User: The target is a phorbol-ester/DAG-type domain-containing protein from a marine sediment metagenome.

Target sequence: MSICKRCNSDMKTVKSCSHNLYIVFEGDLRMYPTIPYINPATFDAENPNCHDCGVQIGAKHHLSCDMERCPRCGNQLISCGCVLDK

Starting minibinder: GSRERVERIEDLPDLTIERERDEERGRIIFTVNVRSREVLRRNIRRIARRIGVSVRTLRRFLENNRDIFRRNEGEGITITMAMRLRNQ

Modelled complex:
């Protein structure tokens, strides 16, 4: 049972994180809106929700979701260089 | 896992700050929930101390993003940021 610390909701039951979500990157004063779960690479009509954080199509991902894309570079948010100091 | 290690370091009615240490990726992730821009401005020294940035940096942040804060006034804003674990 996982609680999203960004929205404080149970990820098993709440299929959308807060929609007023922004990301800030080191060295950049701009606030970037997060990218919602859209255009899944492999759509499955029986299991349409995000396989990691459970959100429905069009909803914002919960914290630390491995399917969430970086709004700055387009790569996986949790592992892209935009979030880490090289 | 990274989600289990999230700690709330500020818990006020209109301001919460969550901290996650991601040692595998060498970063600390802060999630700041504020009700409004005014709450952030009012608590600017507290927030600066907790996340490890200068008050001047936070003021510039507030000025640079005035349109976003104005657009979301009354709904609240959630801001996530990642910072390096190392200060060298």
């Amino acid at each position: 049972m996982s609680i999203c610390k960004r929205c404080n909701s149970d990820m098993k039951t709440v299929k959308s994180c807060s929609h007023n979500l922004y990301i800030v990157f080191e060295g950049d004063l701009r606030m970037y809106p997060t990218i919602p779960y859209i255009n899944p690479a492999t759509f499955d009509a029986e299991n349409p929700n995000c396989h990691d954080c459970g959100v429905q199509i069009g909803a914002k991902h919960h914290l630390s979701c491995d399917m969430e894309r970086c709004p700055r570079c387009g790569n996986q948010l949790i592992s892209c260089g935009c979030v880490l100091d090289k | 896992g990274s989600r289990e290690r999230v700690e709330r370091i500020e818990d006020l009615p209109d301001l919460t700050i969550e901290r996650e240490r991601d040692e595998e990726r060498g970063r600390i992730i802060f999630t700041v929930n504020v009700r409004s821009r005014e709450v952030l401005r009012r608590n600017i020294r507290r927030i600066a101390r907790r996340i490890g940035v200068s008050v001047r940096t936070l003021r510039r942040f507030l000025e640079n993003n005035r349109d976003i804060f104005r657009r979301n006034e009354g709904e609240g804003i959630t801001i996530t940021m990642a910072m390096r674990l190392r200060n060298q």

Reply: All structures and binding outcomes here are computed predictions, with no experiments behind them.

User: The first variant changes binder arginine 3 to leucine and isoleucine 77 to alanine. Arg3 grazes target Asp52, and Ile77 rests on target Tyr22. Does it bind more tightly than the starting baseline?

Reply: No, predicted binding is far weaker. No reliable pose emerges, so the new contacts are unknown. Alanine may leave Tyr22 poorly covered, but either mutation could be responsible.

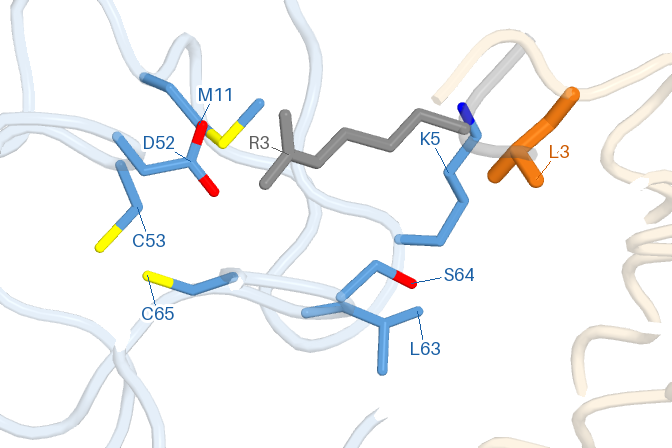
Arginine 3 to leucine near target Asp52 and Leu63, with the old side chain gray, the new one orange and target residues blue. Each close-up shows one of several predicted models, with close polar atoms joined by dashes; the discussion ignores those that don't recur across predictions.

User: How do glycine 1 to serine and alanine 82 to valine affect the favourability of binding? Gly1 has no stable contact, while Ala82, on the binder's fourth strand, touches target Val83.

Reply: Predicted favourability rises sharply, and this becomes the baseline. Ser1 stays free. Val82 lies against target Phe25 and Val83 and forms backbone hydrogen bonds with Val24 and Glu26. Valine suits strands and may extend the pairing between the proteins, though it is not tested alone.

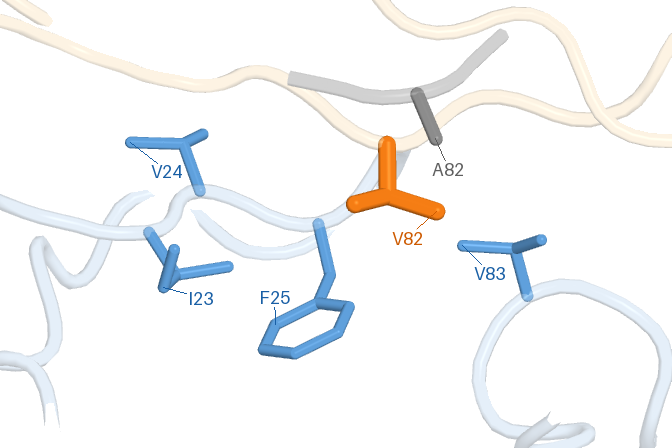
Alanine 82 to valine, beside target Val24, Phe25 and Val83.

User: Does affinity improve with glutamate 4 to threonine and isoleucine 68 to tryptophan? Glu4 has no lasting partner; Ile68, on the second helix, meets target Tyr22 and Met31.

Reply: No, predicted affinity drops steeply. Thr4 is also unengaged, and Trp68 keeps only Met31. Binder Asn65 and Asn72 lose their hydrogen bonds to Met31 and Tyr22 respectively, suggesting that the large ring unseats the helix.

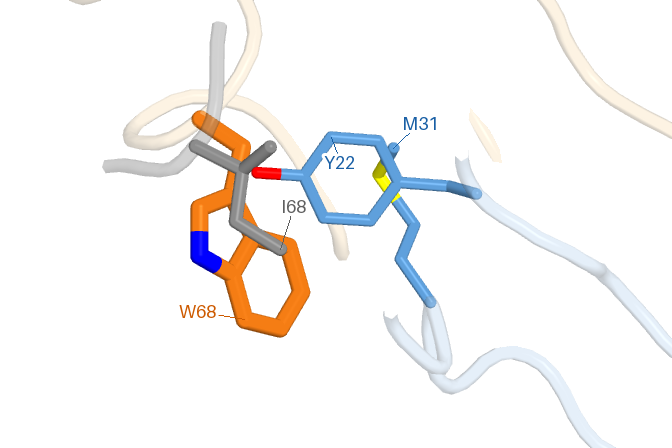
Isoleucine 68 to tryptophan, with target Tyr22 and Met31.

User: Binder Glu75 hydrogen-bonds to target Asn20, while Thr80 bonds to target Arg6 and touches Ile23. Is binding tighter with glutamate 75 to aspartate and threonine 80 to glutamine?

Reply: No, it is modelled as much weaker. Asp75 hardly reaches Asn20, and Gln80 keeps its backbone pairing but loses Arg6 and Ile23. Aspartate may be too short and glutamine too flexible for these contacts.

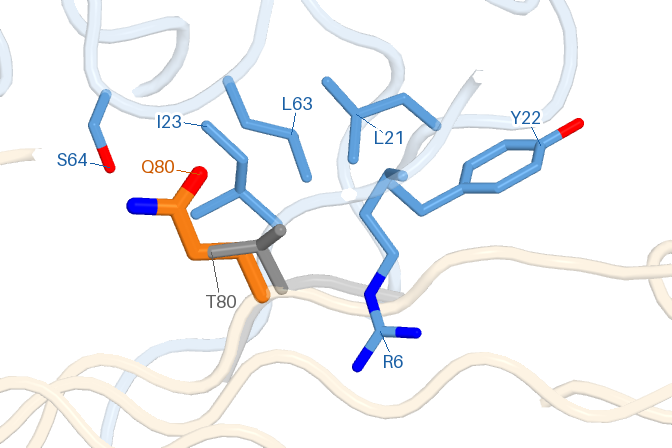
Threonine 80 to glutamine, near target Arg6, Tyr22 and Ile23.

User: What happens to favourability with threonine 78 to tryptophan and threonine 80 to methionine? Both pair with the target's strand, and Thr78 also touches its Arg6 and Leu21.

Reply: It falls a long way in the prediction. The pairing survives, but Met80 cannot keep the hydrogen bond to Arg6, and binder Thr31 loses that arginine too. The added bulk may displace it.

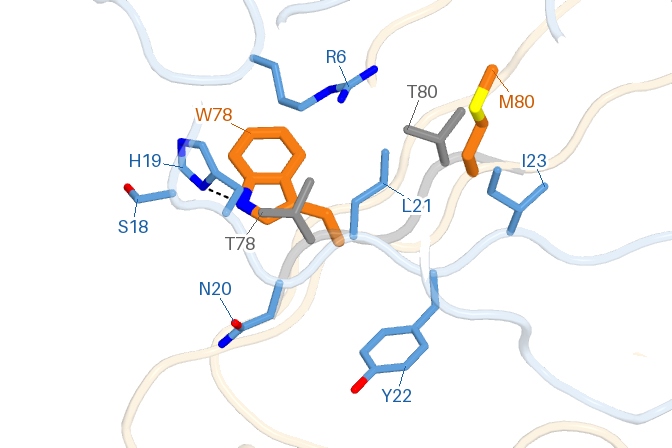
Threonine 78 to tryptophan and threonine 80 to methionine, near target Arg6, Leu21 and Ile23.

User: Do arginine 25 to threonine and threonine 31 to aspartate improve affinity? The original residues touch target Ser79 and Arg6, respectively.

Reply: No, computed affinity is far lower. Thr25 retains Ser79, and Asp31 even gains a salt bridge with Arg6, so the contacts do not explain the loss.

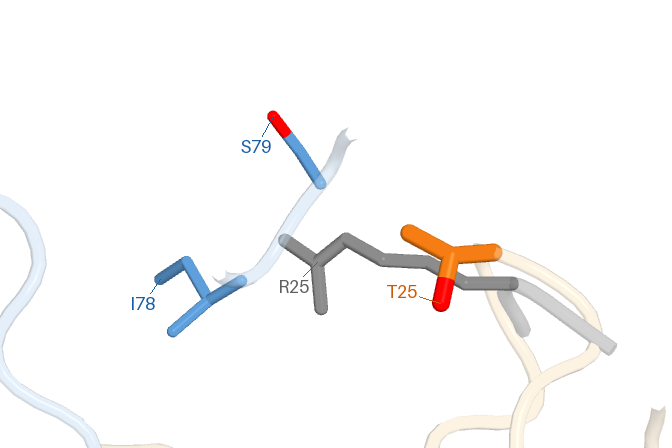
Arginine 25 to threonine, beside target Ile78 and Ser79.

User: Binder Glu75 bonds to target Asn20, and binder Arg86 forms a salt bridge with target Glu26. Do glutamate 75 to alanine and arginine 86 to leucine tighten binding?

Reply: No, expected binding is far weaker, and the binder cannot be placed with confidence. Removing polar partners from both ends of the fourth strand may loosen it.

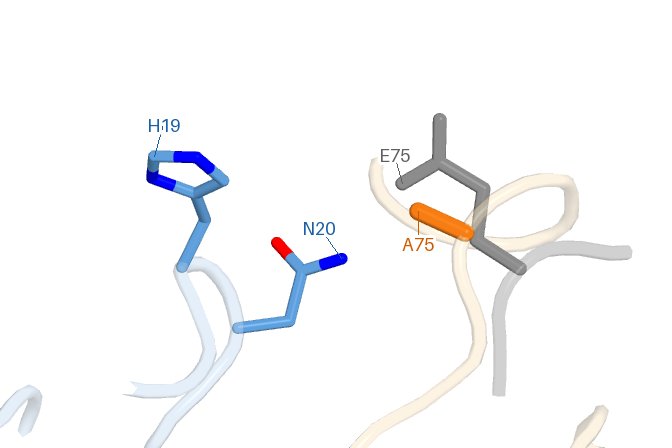
Glutamate 75 to alanine, near target His19 and Asn20.

User: How does favourability respond to isoleucine 77 to leucine and methionine 83 to lysine? In the baseline, Ile77 contacts target Tyr22 and Met31, and Met83 contacts target Glu26.

Reply: It is predicted to go down. Leu77 keeps Tyr22 but trades Met31 for Asn20, while Lys83 touches Glu26 without a salt bridge. Isoleucine's shape may fit this hydrophobic patch better.

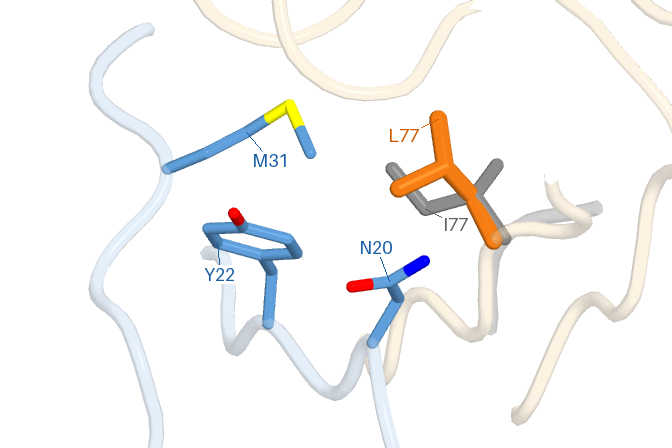
Isoleucine 77 to leucine, with target Asn20, Tyr22 and Met31.

User: Is affinity better with glutamate 75 to isoleucine and arginine 84 to tryptophan? Glu75 bonds to target Asn20; Arg84 bonds through its backbone to target Glu26 but sits near the like-charged target Lys86.

Reply: No, modelled affinity drops greatly. Trp84 keeps the backbone bond and adds target Val83 and Leu84, while Ile75 touches Asn20 without bonding. That lost hydrogen bond may outweigh the new packing.

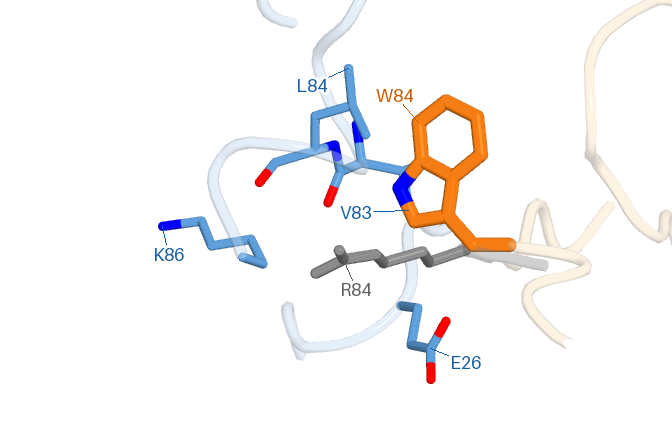
Arginine 84 to tryptophan, among target Glu26, Val83, Leu84 and Lys86.

User: Does a variant with arginine 25 to glycine and isoleucine 79 to phenylalanine bind more tightly? Arg25 touches target Ser79, and Ile79 sits against target Val24 and Met31.

Reply: No, predicted binding is much weaker. Phe79 adds target Tyr22, but Gly25 only brushes target Leu84, and binder Arg27 loses its bond to target Cys80. A looser loop or crowding by the ring could contribute.

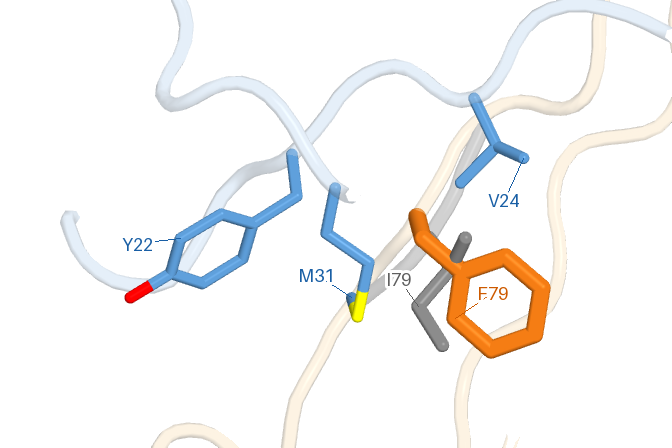
Isoleucine 79 to phenylalanine, with target Tyr22, Val24 and Met31.

User: What do glycine 26 to glutamate and phenylalanine 69 to leucine do to favourability? Gly26 skims target Leu84, and Phe69 leans on target Met31.

Reply: Computed favourability declines. Both new residues keep the same partners, leaving the cause unclear, although leucine may cover Met31 less fully than a ring does.

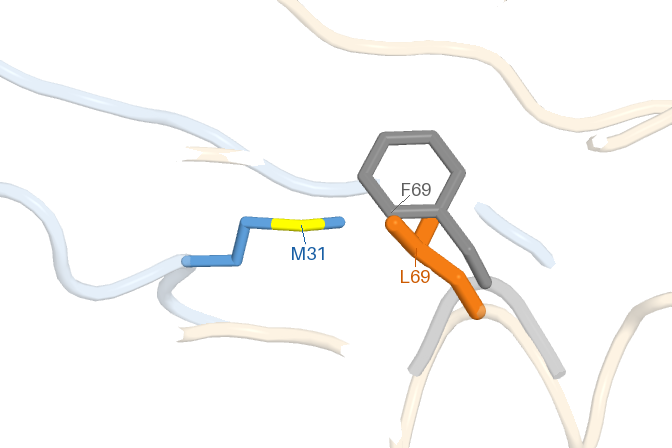
Phenylalanine 69 to leucine, beside target Met31.

User: Does affinity improve with arginine 25 to histidine and threonine 78 to alanine? Arg25 touches target Ser79, and Thr78 touches target Arg6 and Leu21.

Reply: Yes, predicted affinity improves, and both mutations join the baseline. His25 keeps Ser79 and hydrogen-bonds to the backbone of target Ile78. Ala78 gives up Leu21 but retains Arg6 and the strand pairing. The new bond, reduced bulk or both may help.

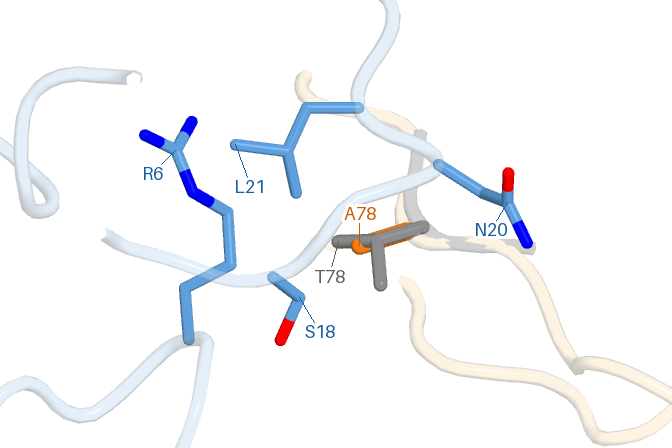
Threonine 78 to alanine, near target Arg6, Asn20 and Leu21.

User: Is binding tighter with glutamate 20 to glutamine and phenylalanine 61 to glutamine? Glu20 grazes target Ser64, while Phe61 covers target Val24, Leu29 and Met31.

Reply: No, it is modelled as far weaker. Gln20 bonds to Ser64, but Gln61 keeps only Leu29, and binder Glu75 loses its bond to target Asn20. A polar side chain probably serves this hydrophobic patch poorly.

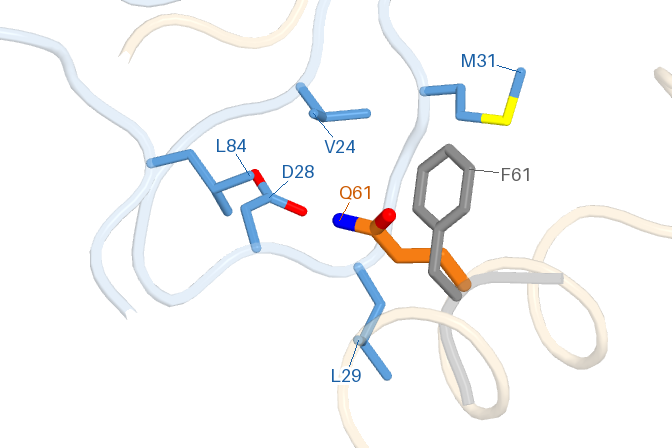
Phenylalanine 61 to glutamine, with target Val24, Leu29 and Met31.

User: How is favourability affected by glutamate 18 to methionine and arginine 84 to lysine? Glu18 touches target Lys5; Arg84 meets target Leu84 and, through its backbone, Glu26.

Reply: It is essentially unaffected in the prediction, so the baseline stays. Both replacements preserve those contacts, which suggests that neither original side chain is essential. Binder Thr80 loses its bond to target Arg6 at no evident net cost.

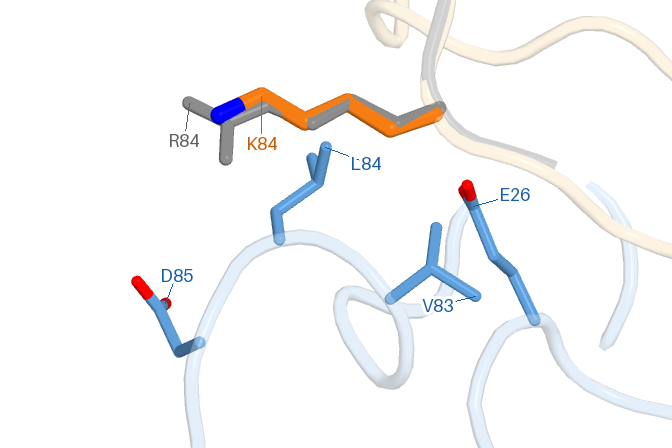
Arginine 84 to lysine, near target Glu26 and Leu84.

User: Do histidine 25 to glycine and alanine 78 to valine raise affinity? His25 engages target Ile78 and Ser79, and Ala78 touches target Arg6.

Reply: No, expected affinity drops. Gly25 loses both partners, while Val78 regains target Leu21. The missing histidine bond may matter more than that packing, or a larger residue 78 may itself be unhelpful.

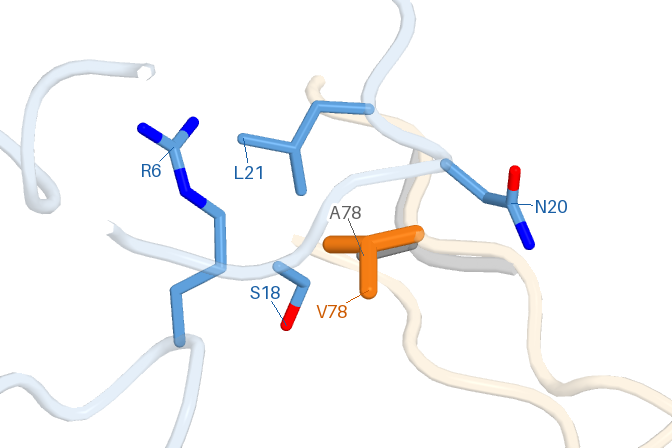
Alanine 78 to valine, beside target Arg6 and Leu21.

User: Binder Arg3 now forms a salt bridge with target Asp52, bonds to the Leu63 backbone and touches Met11 and Ser64. Binder Glu18 touches target Lys5. Do arginine 3 to phenylalanine and glutamate 18 to leucine tighten binding?

Reply: No, predicted binding is about the same, and neither is kept. Phe3 spreads across the same target residues plus Cys53 and Cys65, and Leu18 adds target Arg6. Broader packing may offset the lost polar bonds.

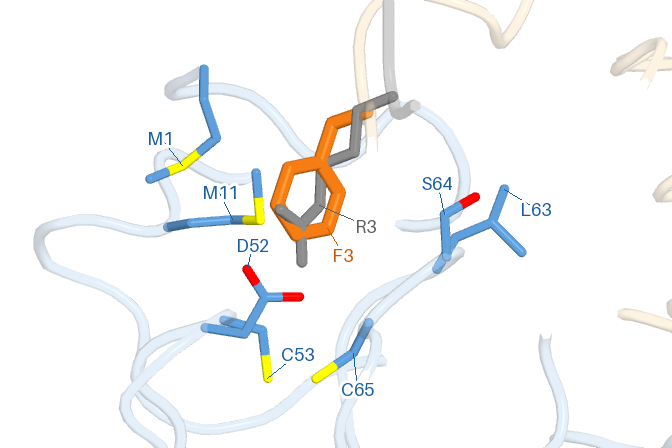
Arginine 3 to phenylalanine, among target Met11, Asp52, Cys53 and Leu63.

User: How does favourability change with arginine 8 to serine and glutamate 75 to proline? The originals hydrogen-bond to target Asn8 and Asn20, respectively.

Reply: Modelled favourability falls sharply. Both bonds vanish, as do those from binder Val6 to target Lys5 and binder Thr80 to target Arg6. Serine probably lacks the reach, and proline has no polar side chain to offer.

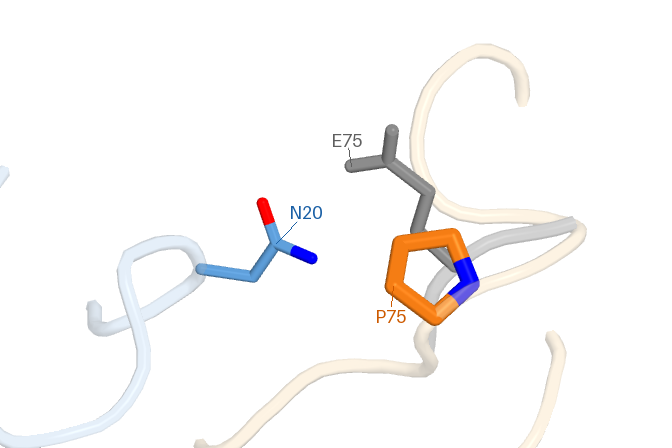
Glutamate 75 to proline, beside target Asn20.

User: Is affinity improved by arginine 27 to methionine and glutamate 75 to lysine? Arg27 bonds to the backbones of target Leu77, Ile78 and Cys80, and Glu75 bonds to target Asn20.

Reply: No, computed affinity is much lower. Met27 still lies against target Ile78 and Val83 but makes none of those bonds, and Lys75 scarcely meets Asn20. Packing alone seems unable to replace the polar contacts.

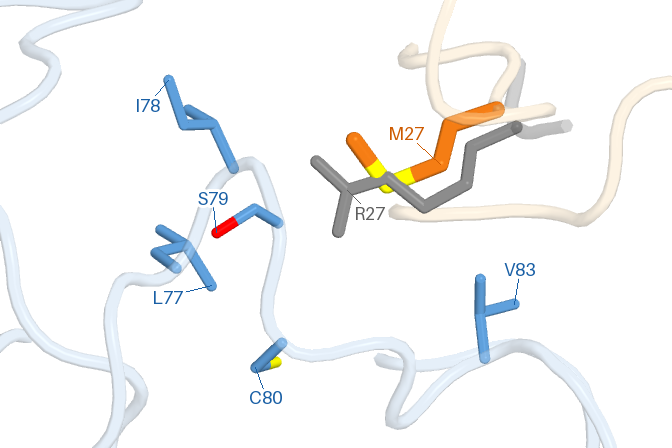
Arginine 27 to methionine, with target Leu77, Ile78, Cys80 and Val83.

User: Is binding tighter with arginine 3 to serine and isoleucine 79 to leucine? Arg3 engages the target patch around Asp52, and Ile79 touches target Val24 and Met31.

Reply: No, it is predicted to be weaker. Ser3 has no stable contact, whereas Leu79 keeps both partners. Vacating the Asp52 patch is a plausible cause, though leucine's shape could also matter.

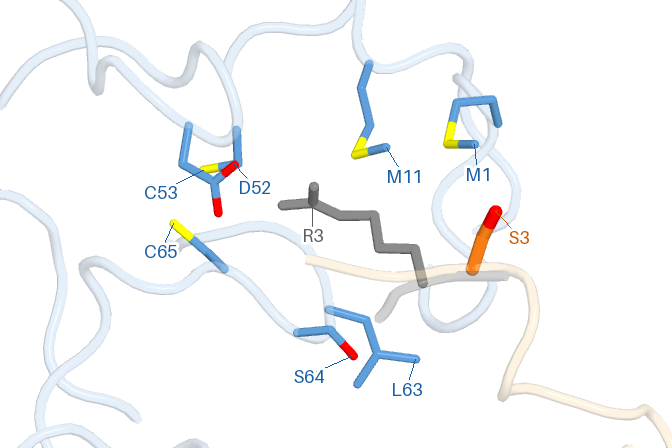
Arginine 3 to serine, near target Met11, Asp52 and Leu63.

User: Which design comes out best overall?

Reply: It carries glycine 1 to serine, arginine 25 to histidine, threonine 78 to alanine and alanine 82 to valine. Its interface is confidently modelled, and its predicted binding is far better than at the start.

Final sequence: SSRERVERIEDLPDLTIERERDEEHGRIIFTVNVRSREVLRRNIRRIARRIGVSVRTLRRFLENNRDIFRRNEGEGIAITMVMRLRNQ

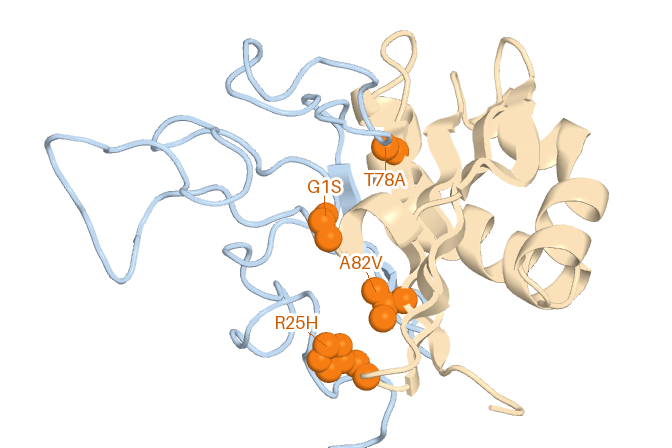
The whole final complex, with the target pale blue, the binder pale orange and side chains that differ from the start as orange spheres.

User: What does this target want from a binder?

Reply: The predictions favour a binder strand paired with the target backbone from Asn20 to Glu26, with small Ala78, Thr80 and branched Val82. Alongside it, they favour hydrophobic binder residues Phe61, Ile68, Phe69, Ile77 and Ile79 covering target Tyr22, Val24, Leu29 and Met31.

Around this core, they favour hydrogen bonds from binder Glu75 to target Asn20, and from binder His25 and Arg27 to the target loop around Ile78. Binder position 3 appears to need a large side chain such as arginine or phenylalanine, while 18 tolerates methionine or leucine and 84 tolerates lysine.

They argue against replacing Glu75, adding bulky rings at 68, 78 or 79, making 61 polar or putting glycine at 25. Because the mutations come in pairs, each preference for a single position remains an inference.